# Side-chain swaps in a nanobody against a bacterial four helix bundle protein

The target is a four helix bundle protein from bacteria.

Target sequence: MHPDDPVSPREAVRSYRDLNLWKEAKILAIEVLRIADGPTLSRRRALCDQISRSAISVPSNIAEGDERCSNRDSIRFLYIARGSAAELATQLEIAHDIGALTPTEYQSTHRRLYSVNQLLGGTIRMRQERLRQEERHP

Starting nanobody, numbered sequentially along the chain: QVQLVESGGGLVQAGGSLRLSCAASGSTSRFKFAGWYRQAPGKQRELVAAIFGSEFPSYADSVKGRFTLSRDNAKNTVYLQMNSLKPEDTAVYYCNVLMERLYWGQGTQVTVSS

Here is the predicted structure of the unmutated complex.
């Protein structure tokens, strides 16, 4: 998978913030999945499976929220994505602590996960403000 | 209970085409994620195509331009159209989907002869 792949029609009509969140989450998931299939982490079958599930869930739920018509539904899926990012952070830390990740792999995924969490937080706050405005002016 | 039914593999000459299918039965939930992985003998498993809830999937560089992932939401089915096949595409191909949880297919052998 290449980060420079052509944007989807949905990405083409999204705001700058939504585009960055989607792209960063996708890049993170692909990076983590490649690490999970590598020689070190793949030997830790249960942990590897959990990490892979969490990594896939982050961009998947962001995309689900983007497909929703309402800010309320979108926010719900963004919170699910944030929960998955927190799970992934914990699982990567455990993998690092038991020697199943190299320092470089941990540092790289940790840095990108931090960026994704910042973008998620900003996106959630922006949609919460839109929802509050909708409820004042039905 | 969800069951994945994979099909479409087999033996094909280099330059040929195959279409893999992965259908989910037992649920009306749509795929939040669908991906195809492959693993050749003695090689690491690799993700070759994935769709993360958008209509435009992403591809590994090694298959970009030759493989096309598509889905039919009405049938809860994802497809991998593999064109211009090369001997290095020989592998077991696995479907992987996220619905309420993550499911794996059993794998389908694709063999490309020269």
């Amino acid at each position: 998978m290449h980060p420079d792949d052509p944007v989807s029609p949905r990405e083409a009509v999204r705001s700058y913030r939504d585009l960055n969140l989607w792209k960063e989450a996708k890049i993170l998931a692909i990076e983590v999945l490649r690490i999970a299939d590598g020689p070190t982490l793949s030997r830790r079958r249960a942990l590897c499976d959990q990490i892979s599930r969490s990594a896939i869930s982050v961009p998947s739920n962001i995309a689900e929220g983007d497909e929703r018509c309402s800010n309320r539904d979108s926010i719900r899926f963004l919170y699910i994505a944030r929960g998955s990012a927190a799970e992934l952070a914990t699982q990567l830390e455990i993998a690092h602590d038991i020697g199943a990740l190299t320092p470089t792999e941990y540092q790289s995924t940790h840095r990108r996960l931090y960026s994704v969490n910042q973008l998620l937080g900003g996106t959630i706050r922006m949609r919460q403000e839109r929802l509050r405005q909708e409820e004042r002016h039905p | 209970q969800v069951q994945l039914v994979e099909s479409g593999g087999g033996l094909v000459q280099a330059g040929g085409s195959l279409r893999l299918s992965c259908a989910a039965s037992g649920s009306t939930s749509r795929f939040k994620f669908a991906g195809w992985y492959r693993q050749a003998p003695g090689k690491q498993r690799e993700l070759v195509a994935a769709i993360f809830g958008s209509e435009f999937p992403s591809y590994a560089d090694s298959v970009k331009g030759r493989f096309t992932l598509s889905r039919d939401n009405a049938k809860n089915t994802v497809y991998l159209q593999m064109n211009s096949l090369k001997p290095e595409d020989t592998a077991v191909y696995y479907c992987n989907v996220l619905m309420e949880r993550l499911y794996w297919g059993q794998g389908t052998q694709v063999t490309v002869s020269s």

Every structure and binding effect described here is a computational prediction, not a measurement.

## 1. Glu55→Arg + Phe56→His

Both swaps are in the binder's CDR2, where Glu55 has no steady contact and Phe56 rests on the target's Ser8 and Pro9. Together they are predicted to improve binding, and this mutant becomes the incumbent, the best design so far.

Arg55 lies against the target's Trp22 and forms a salt bridge with Asp66, despite the like-charged Arg14 nearby. His56 only grazes Trp22, and binder Lys32 gains a hydrogen bond to target Asn61. Reversing a negative charge near Asp66 plausibly helps, but neither swap is tested alone.

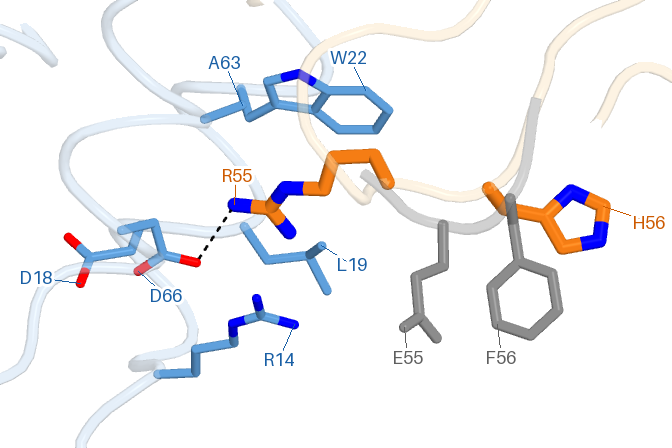
Glu55→Arg + Phe56→His near target Arg14, Trp22 and Asp66, with the old binder laid onto the new pose, old side chains gray, new ones orange and target residues blue. Each close-up shows one of several predicted models, with close polar atoms joined by dashes; the text counts only contacts that most of the models share.

## 2. Phe52→His

Phe52, in CDR2, sits against the target's Trp22, Lys26 and Pro59. The Phe52→His mutant is predicted to be a far worse binder than the incumbent.

It has no reliable docked structure, so its contacts are unknown. Histidine is smaller and more polar, probably a poor match for a patch made of two rings and a lysine's hydrocarbon stem.

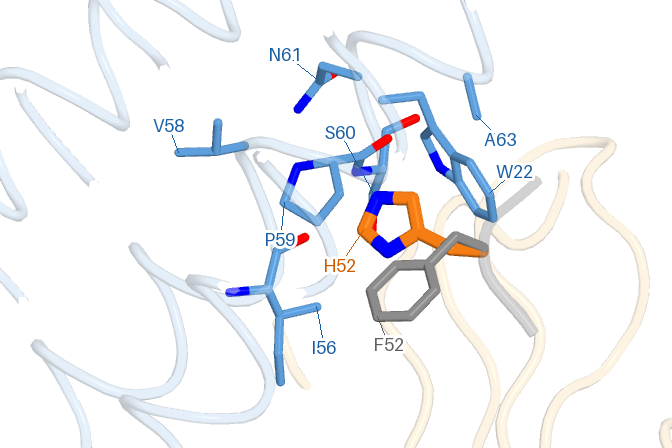
Phe52→His laid onto the incumbent's pose, by target Trp22, Pro59 and Ser60.

## 3. Ser54→Thr + Leu102→Ile

Ser54, in CDR2, hydrogen-bonds to the target's Glu67 through both backbone and side chain. Leu102, in CDR3, leans on target Arg53 and Ile56. For this mutant, we'd expect binding to be far weaker than the incumbent's.

Thr54 still touches Glu67 but hydrogen-bonds to the backbone of Ala63 instead. Ile102 meets Ser52 and Arg53 and leaves Ile56, while binder Lys32 loses its bond to Asn61. Both new side chains branch next to the backbone, which may spoil the fit at either site.

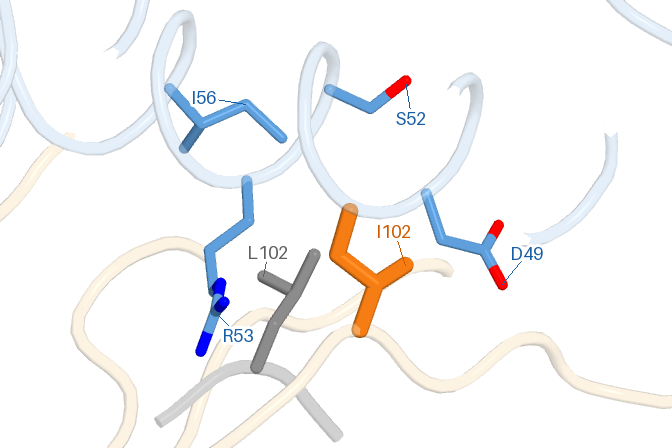
Leu102→Ile beside target Ser52, Arg53 and Ile56.

## 4. Arg30→Tyr + Ser54→Tyr

Arg30, in CDR1, forms salt bridges with the target's Glu64 and Glu67, close to the like-charged Arg68. Ser54 also holds Glu67, by hydrogen bonds. Introduced into this binder, the two tyrosines are a large predicted setback.

The mutant cannot be placed with confidence. A likely reason is that both of these partners of Glu67 change at once, one losing its charge and the other becoming much bulkier.

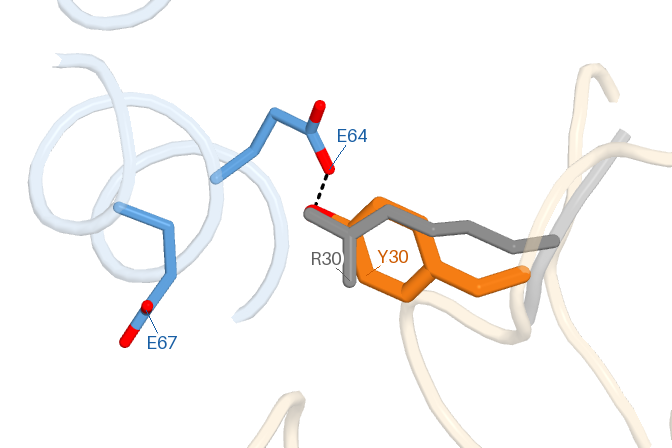
Arg30→Tyr near target Glu64 and Glu67.

## 5. Leu102→Tyr

The binder's Leu102 contacts Arg53 and Ile56 on a target helix. Leu102→Tyr is predicted to weaken binding greatly.

No dependable pose emerges. Since this swap comes alone, position 102 is clearly sensitive, perhaps because a long, rigid ring cannot settle where leucine does.

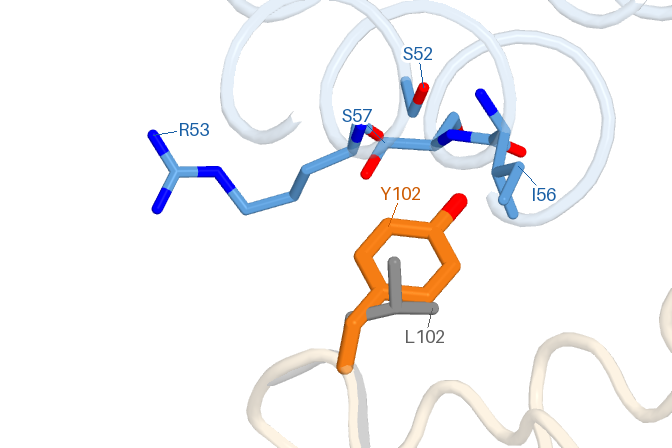
Leu102→Tyr laid onto the incumbent's pose, by target Ser52, Arg53, Ile56 and Ser57.

## 6. Arg30→Tyr + Arg55→Phe

Binder Arg30 pairs with the target's Glu64 and Glu67, while Arg55 pairs with Asp66 and touches Trp22. This mutant is modelled as a worse binder than the incumbent.

Tyr30 lies against Glu64 and hydrogen-bonds to it, and Phe55 covers Trp22, Ala63 and Asp66. Binder Glu100 gains a backbone hydrogen bond to target Arg53, while Lys32 loses its bond to Asn61. The new contacts apparently do not repay the lost salt bridges.

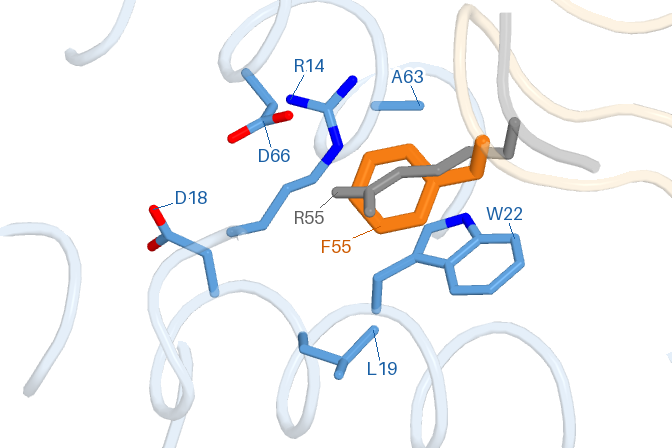
Arg55→Phe among target Trp22, Ala63 and Asp66.

## 7. Lys32→Glu + Leu102→Ile

Lys32, in CDR1, hydrogen-bonds to the target's Asn61, and Leu102 rests on its Arg53 and Ile56. With both swaps, we'd expect much weaker binding than the incumbent's.

The nanobody docks differently. Glu32 touches target Leu19 and Asn20 and bonds to the backbone of Asn20 and Leu21, while Ile102 lands on Gly122 and Met126. A new negative charge may disfavor the original site, which is acidic around Glu64, though Ile102 could also be responsible.

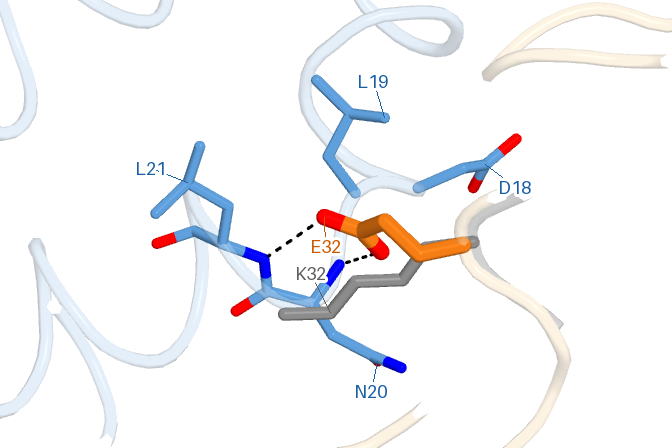
Lys32→Glu with the old binder laid onto the new pose, near target Leu19, Asn20 and Leu21.

## 8. Phe52→Tyr

This swap adds one hydroxyl to the binder ring that meets the target's Trp22, Lys26 and Pro59. In the prediction, it is a major setback for binding.

The model finds no convincing placement. Histidine and tyrosine both fare badly here, so aromaticity is not enough. The site probably has little room for a hydroxyl, or no partner for one.

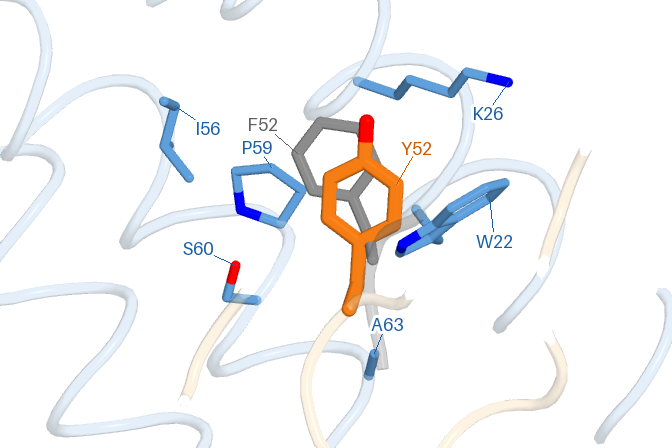
Phe52→Tyr near target Trp22, Lys26 and Pro59.

## 9. Phe52→Val + Arg55→Ile

In CDR2, Phe52 contacts the target's Trp22, Lys26 and Pro59, and Arg55 contacts Trp22 and Asp66. The swaps are computed to weaken binding sharply.

The pose is too uncertain to read. Valine is nonpolar but probably too short to replace the ring, and isoleucine cannot form a salt bridge. Their separate costs are unknown.

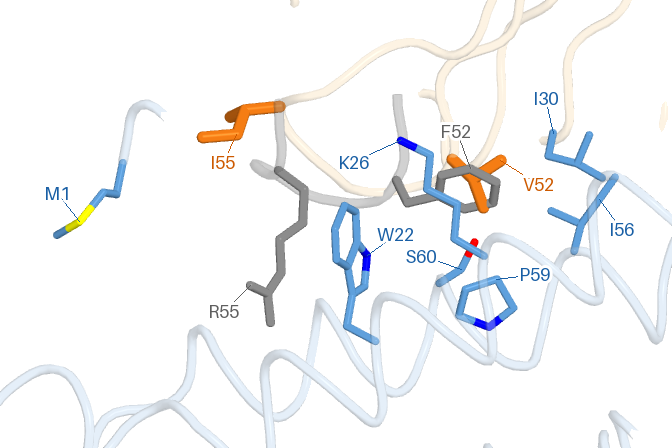
Phe52→Val + Arg55→Ile near target Trp22, Lys26, Ile56 and Pro59.

## 10. Arg30→Tyr

Here the only change is to binder Arg30, the partner of target Glu64 and Glu67. The mutant comes out as a far worse predicted binder than the incumbent.

Tyr30 merely brushes Glu64. Binder Lys32 also loses target Asn61, and Leu102 loses Arg53. This isolates the swap and suggests that the positive charge helps anchor the nanobody. Mutant 6 carries the same tyrosine yet suffers less, so its Phe55 may partly compensate.

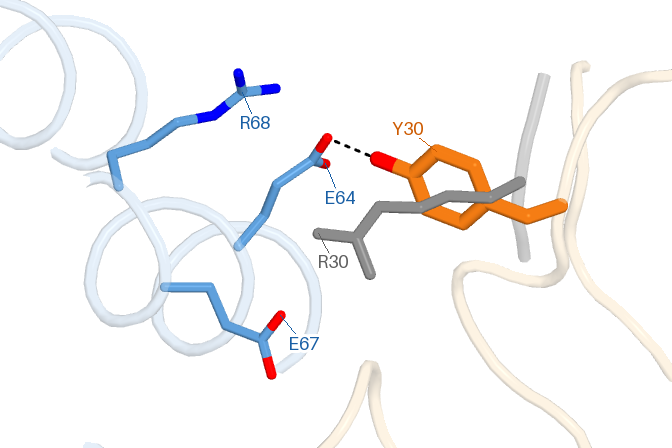
Arg30→Tyr beside target Glu64, Glu67 and Arg68.

## 11. Gly53→Phe + Leu102→Tyr

Gly53, in CDR2, lightly touches the target's Ala63 and Glu67, while Leu102 sits on Arg53 and Ile56. For this pair, we'd expect binding to fall far below the incumbent's.

No trustworthy complex results. Tyr102 is already very costly alone, so this says little about Phe53, although a ring could crowd a spot where glycine already reaches the target.

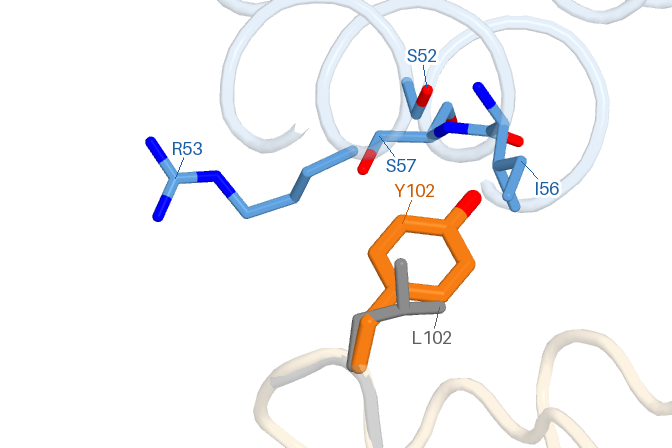
Leu102→Tyr laid onto the incumbent's pose, near target Arg53 and Ile56.

## 12. Gly53→Asn + Asn96→Asp

Binder Gly53 grazes the target's Ala63 and Glu67, and Asn96, in CDR3, grazes Ile56. Introduced together, the swaps are a severe setback for predicted binding.

Docking is again uncertain. The loop may need glycine's small size or flexibility, or Asp96 may put an unpaired charge beside the nonpolar Ile56. Even light contacts may leave little freedom.

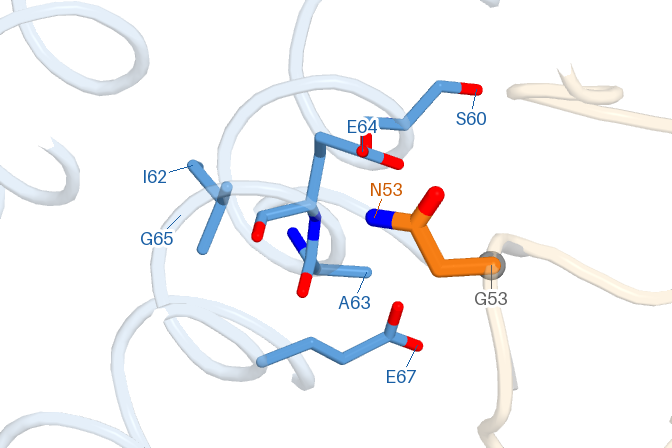
Gly53→Asn laid onto the incumbent's pose, by target Ala63, Glu64 and Glu67.

## 13. Arg55→Leu + Leu102→Val

Binder Arg55 touches the target's Trp22 and pairs with Asp66, and Leu102 reaches Arg53 and Ile56. The two swaps are predicted to weaken binding substantially.

The mutant has no credible pose. Leu55 gives up the charge, while Val102 is shorter and, like isoleucine, branches early. Either could account for the loss.

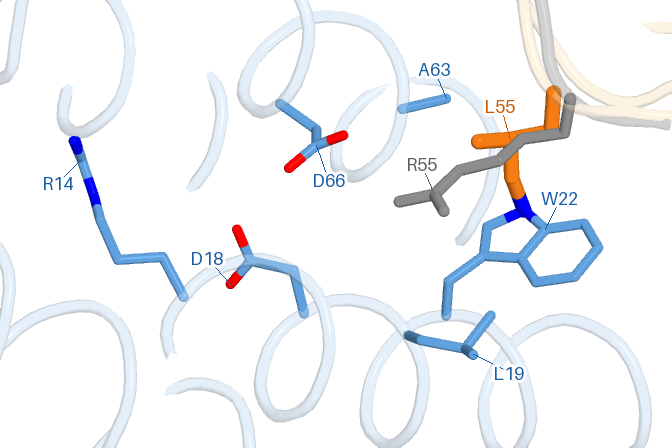
Arg55→Leu near target Arg14, Trp22 and Asp66.

## 14. Phe33→Tyr + Arg101→Gly

Phe33, in CDR1, lies against the target's Ile56, and Arg101, in CDR3, has no lasting contact. This mutant is predicted to be a better binder than the incumbent, and it takes over that role.

Tyr33 keeps the contact with Ile56, and Gly101 just reaches target Arg53. Removing a positive charge near Arg53 may ease repulsion, or glycine may let the loop relax. The contacts change too little to explain the gain or assign it to one swap.

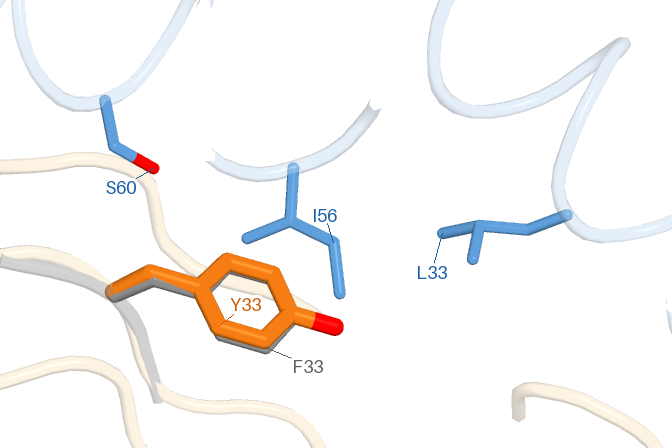
Phe33→Tyr near target Leu33, Ile56 and Ser60.

## 15. Phe52→Ser + Ser54→Tyr

In CDR2, Phe52 covers the target's Trp22, Lys26 and Pro59, and Ser54 hydrogen-bonds to Glu67. We'd expect this mutant to bind far more weakly than the incumbent.

It cannot be docked reliably. Serine probably leaves the nonpolar patch uncovered, and tyrosine may be too large to reproduce Ser54's close hold on Glu67.

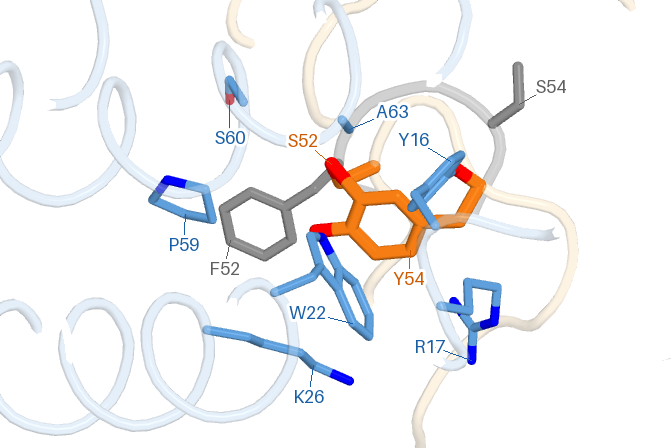
Phe52→Ser + Ser54→Tyr near target Trp22, Lys26, Pro59 and Ala63.

## 16. Pro57→Leu

Pro57, in CDR2, makes no consistent contact with the target. Introduced into this binder, Pro57→Leu is a predicted improvement, and the mutant becomes the incumbent.

Leu57 only skims target Trp22, while the binder's framework Gln44 gains contact with Arg34. So slight a touch hardly explains the result. Proline restricts the backbone, and replacing it may let CDR2 settle more comfortably.

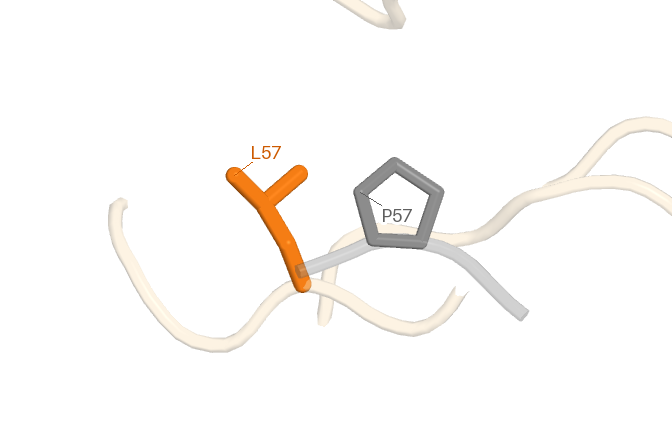
Pro57→Leu, with no target residue close enough to be drawn.

## 17. Arg55→Lys + Leu98→Ile

In the current incumbent, Arg55 lies against the target's Glu67 and forms a backbone hydrogen bond with it, rather than pairing with Asp66. Leu98, in CDR3, touches target Ile56 and Ser57. The swaps are predicted to weaken binding.

Lys55 keeps both interactions with Glu67, but Ile98 retains only Ile56. Binder Leu102 also loses Ile56, and Gln44 loses Arg34. This points toward looser packing around Ile98, though the lysine may contribute.

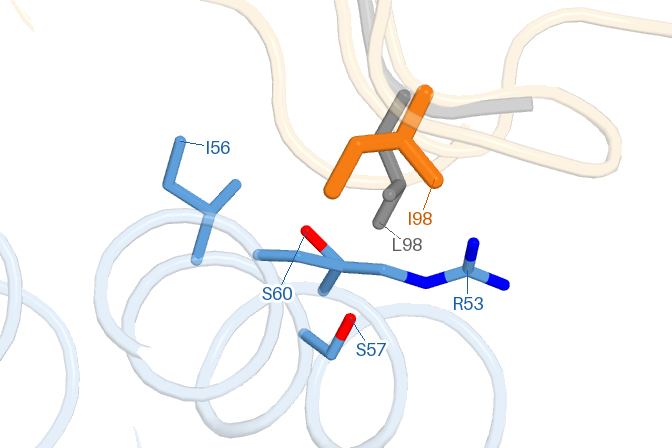
Leu98→Ile beside target Arg53, Ile56 and Ser57.

## 18. Tyr33→Val + Phe52→His

Binder Tyr33 rests on the target's Ile56, and Phe52 now contacts Ser60 as well as Trp22, Lys26 and Pro59. This mutant is modelled as a much worse binder than the incumbent.

Its placement is unresolved. His52 is very costly alone in mutant 2 and could explain this result, so the effect of shrinking position 33 remains unknown.

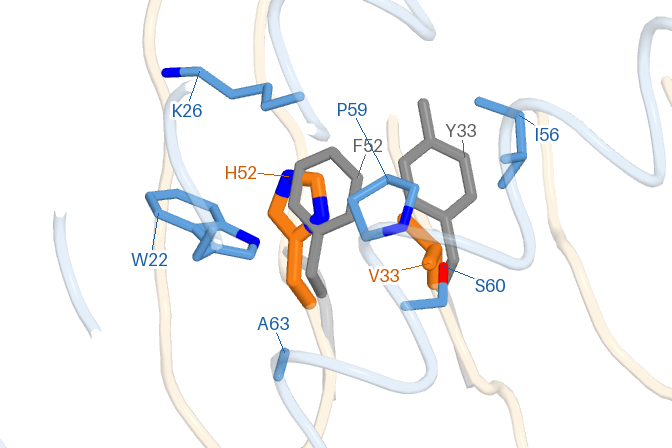
Tyr33→Val + Phe52→His laid onto the incumbent's pose, by target Trp22, Lys26, Ile56 and Pro59.

## The final design

The best design is mutant 16, carrying Phe33→Tyr + Glu55→Arg + Phe56→His + Pro57→Leu + Arg101→Gly. It is predicted to bind far better than the starting nanobody, with a confidently modelled interface.

Final sequence: QVQLVESGGGLVQAGGSLRLSCAASGSTSRFKYAGWYRQAPGKQRELVAAIFGSRHLSYADSVKGRFTLSRDNAKNTVYLQMNSLKPEDTAVYYCNVLMEGLYWGQGTQVTVSS

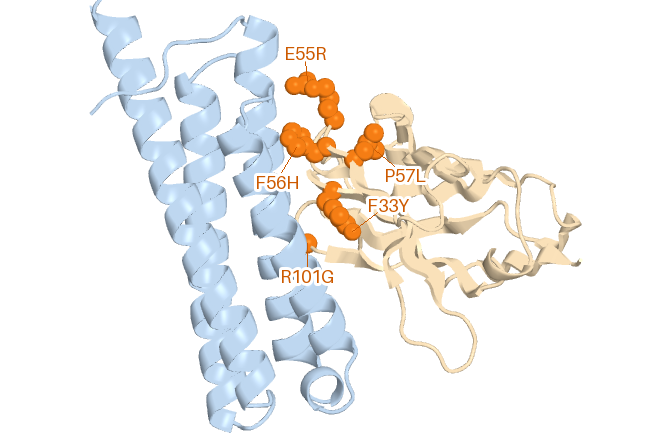
The final complex, with the target pale blue, the binder pale orange and side chains that differ from the start as orange spheres.

## What this target wants from a binder

The predictions favor phenylalanine at binder position 52, against the target's Trp22, Lys26, Pro59 and Ser60. Even histidine and tyrosine are poor substitutes.

At the target's acidic patch, they favor positive charge and hydrogen bonds. Binder Arg30 forms a salt bridge with Glu64, Ser54 and the Arg55 backbone bond to Glu67, and His56 bonds to Asp66 and Glu67 while touching Trp22 and Ala63. Arg55's early salt bridge does not persist, so the case for charge is clearest at position 30.

Around target Ile56, they favor an aromatic ring at binder position 33 and leucines at 98 and 102. The binder's framework extends the interface, with Tyr37 on target Leu33, Leu47 on Ile30, Gln44 on Arg34 and Arg45 paired with Asp37, while CDR2's Ser58 bonds to Lys26. These last five positions are untested.

The predictions argue against replacing Phe52 or putting tyrosine at 30 or 102. Less firmly, because the swaps come in pairs, they disfavor enlarging Gly53 or Ser54, adding acids at 32 or 96, and using isoleucine or valine in place of the CDR3 leucines. Every predicted gain includes a swap at a position with no steady contact (55, 57 or 101), so the favored approach is to keep the anchors and adjust the loop residues beside them.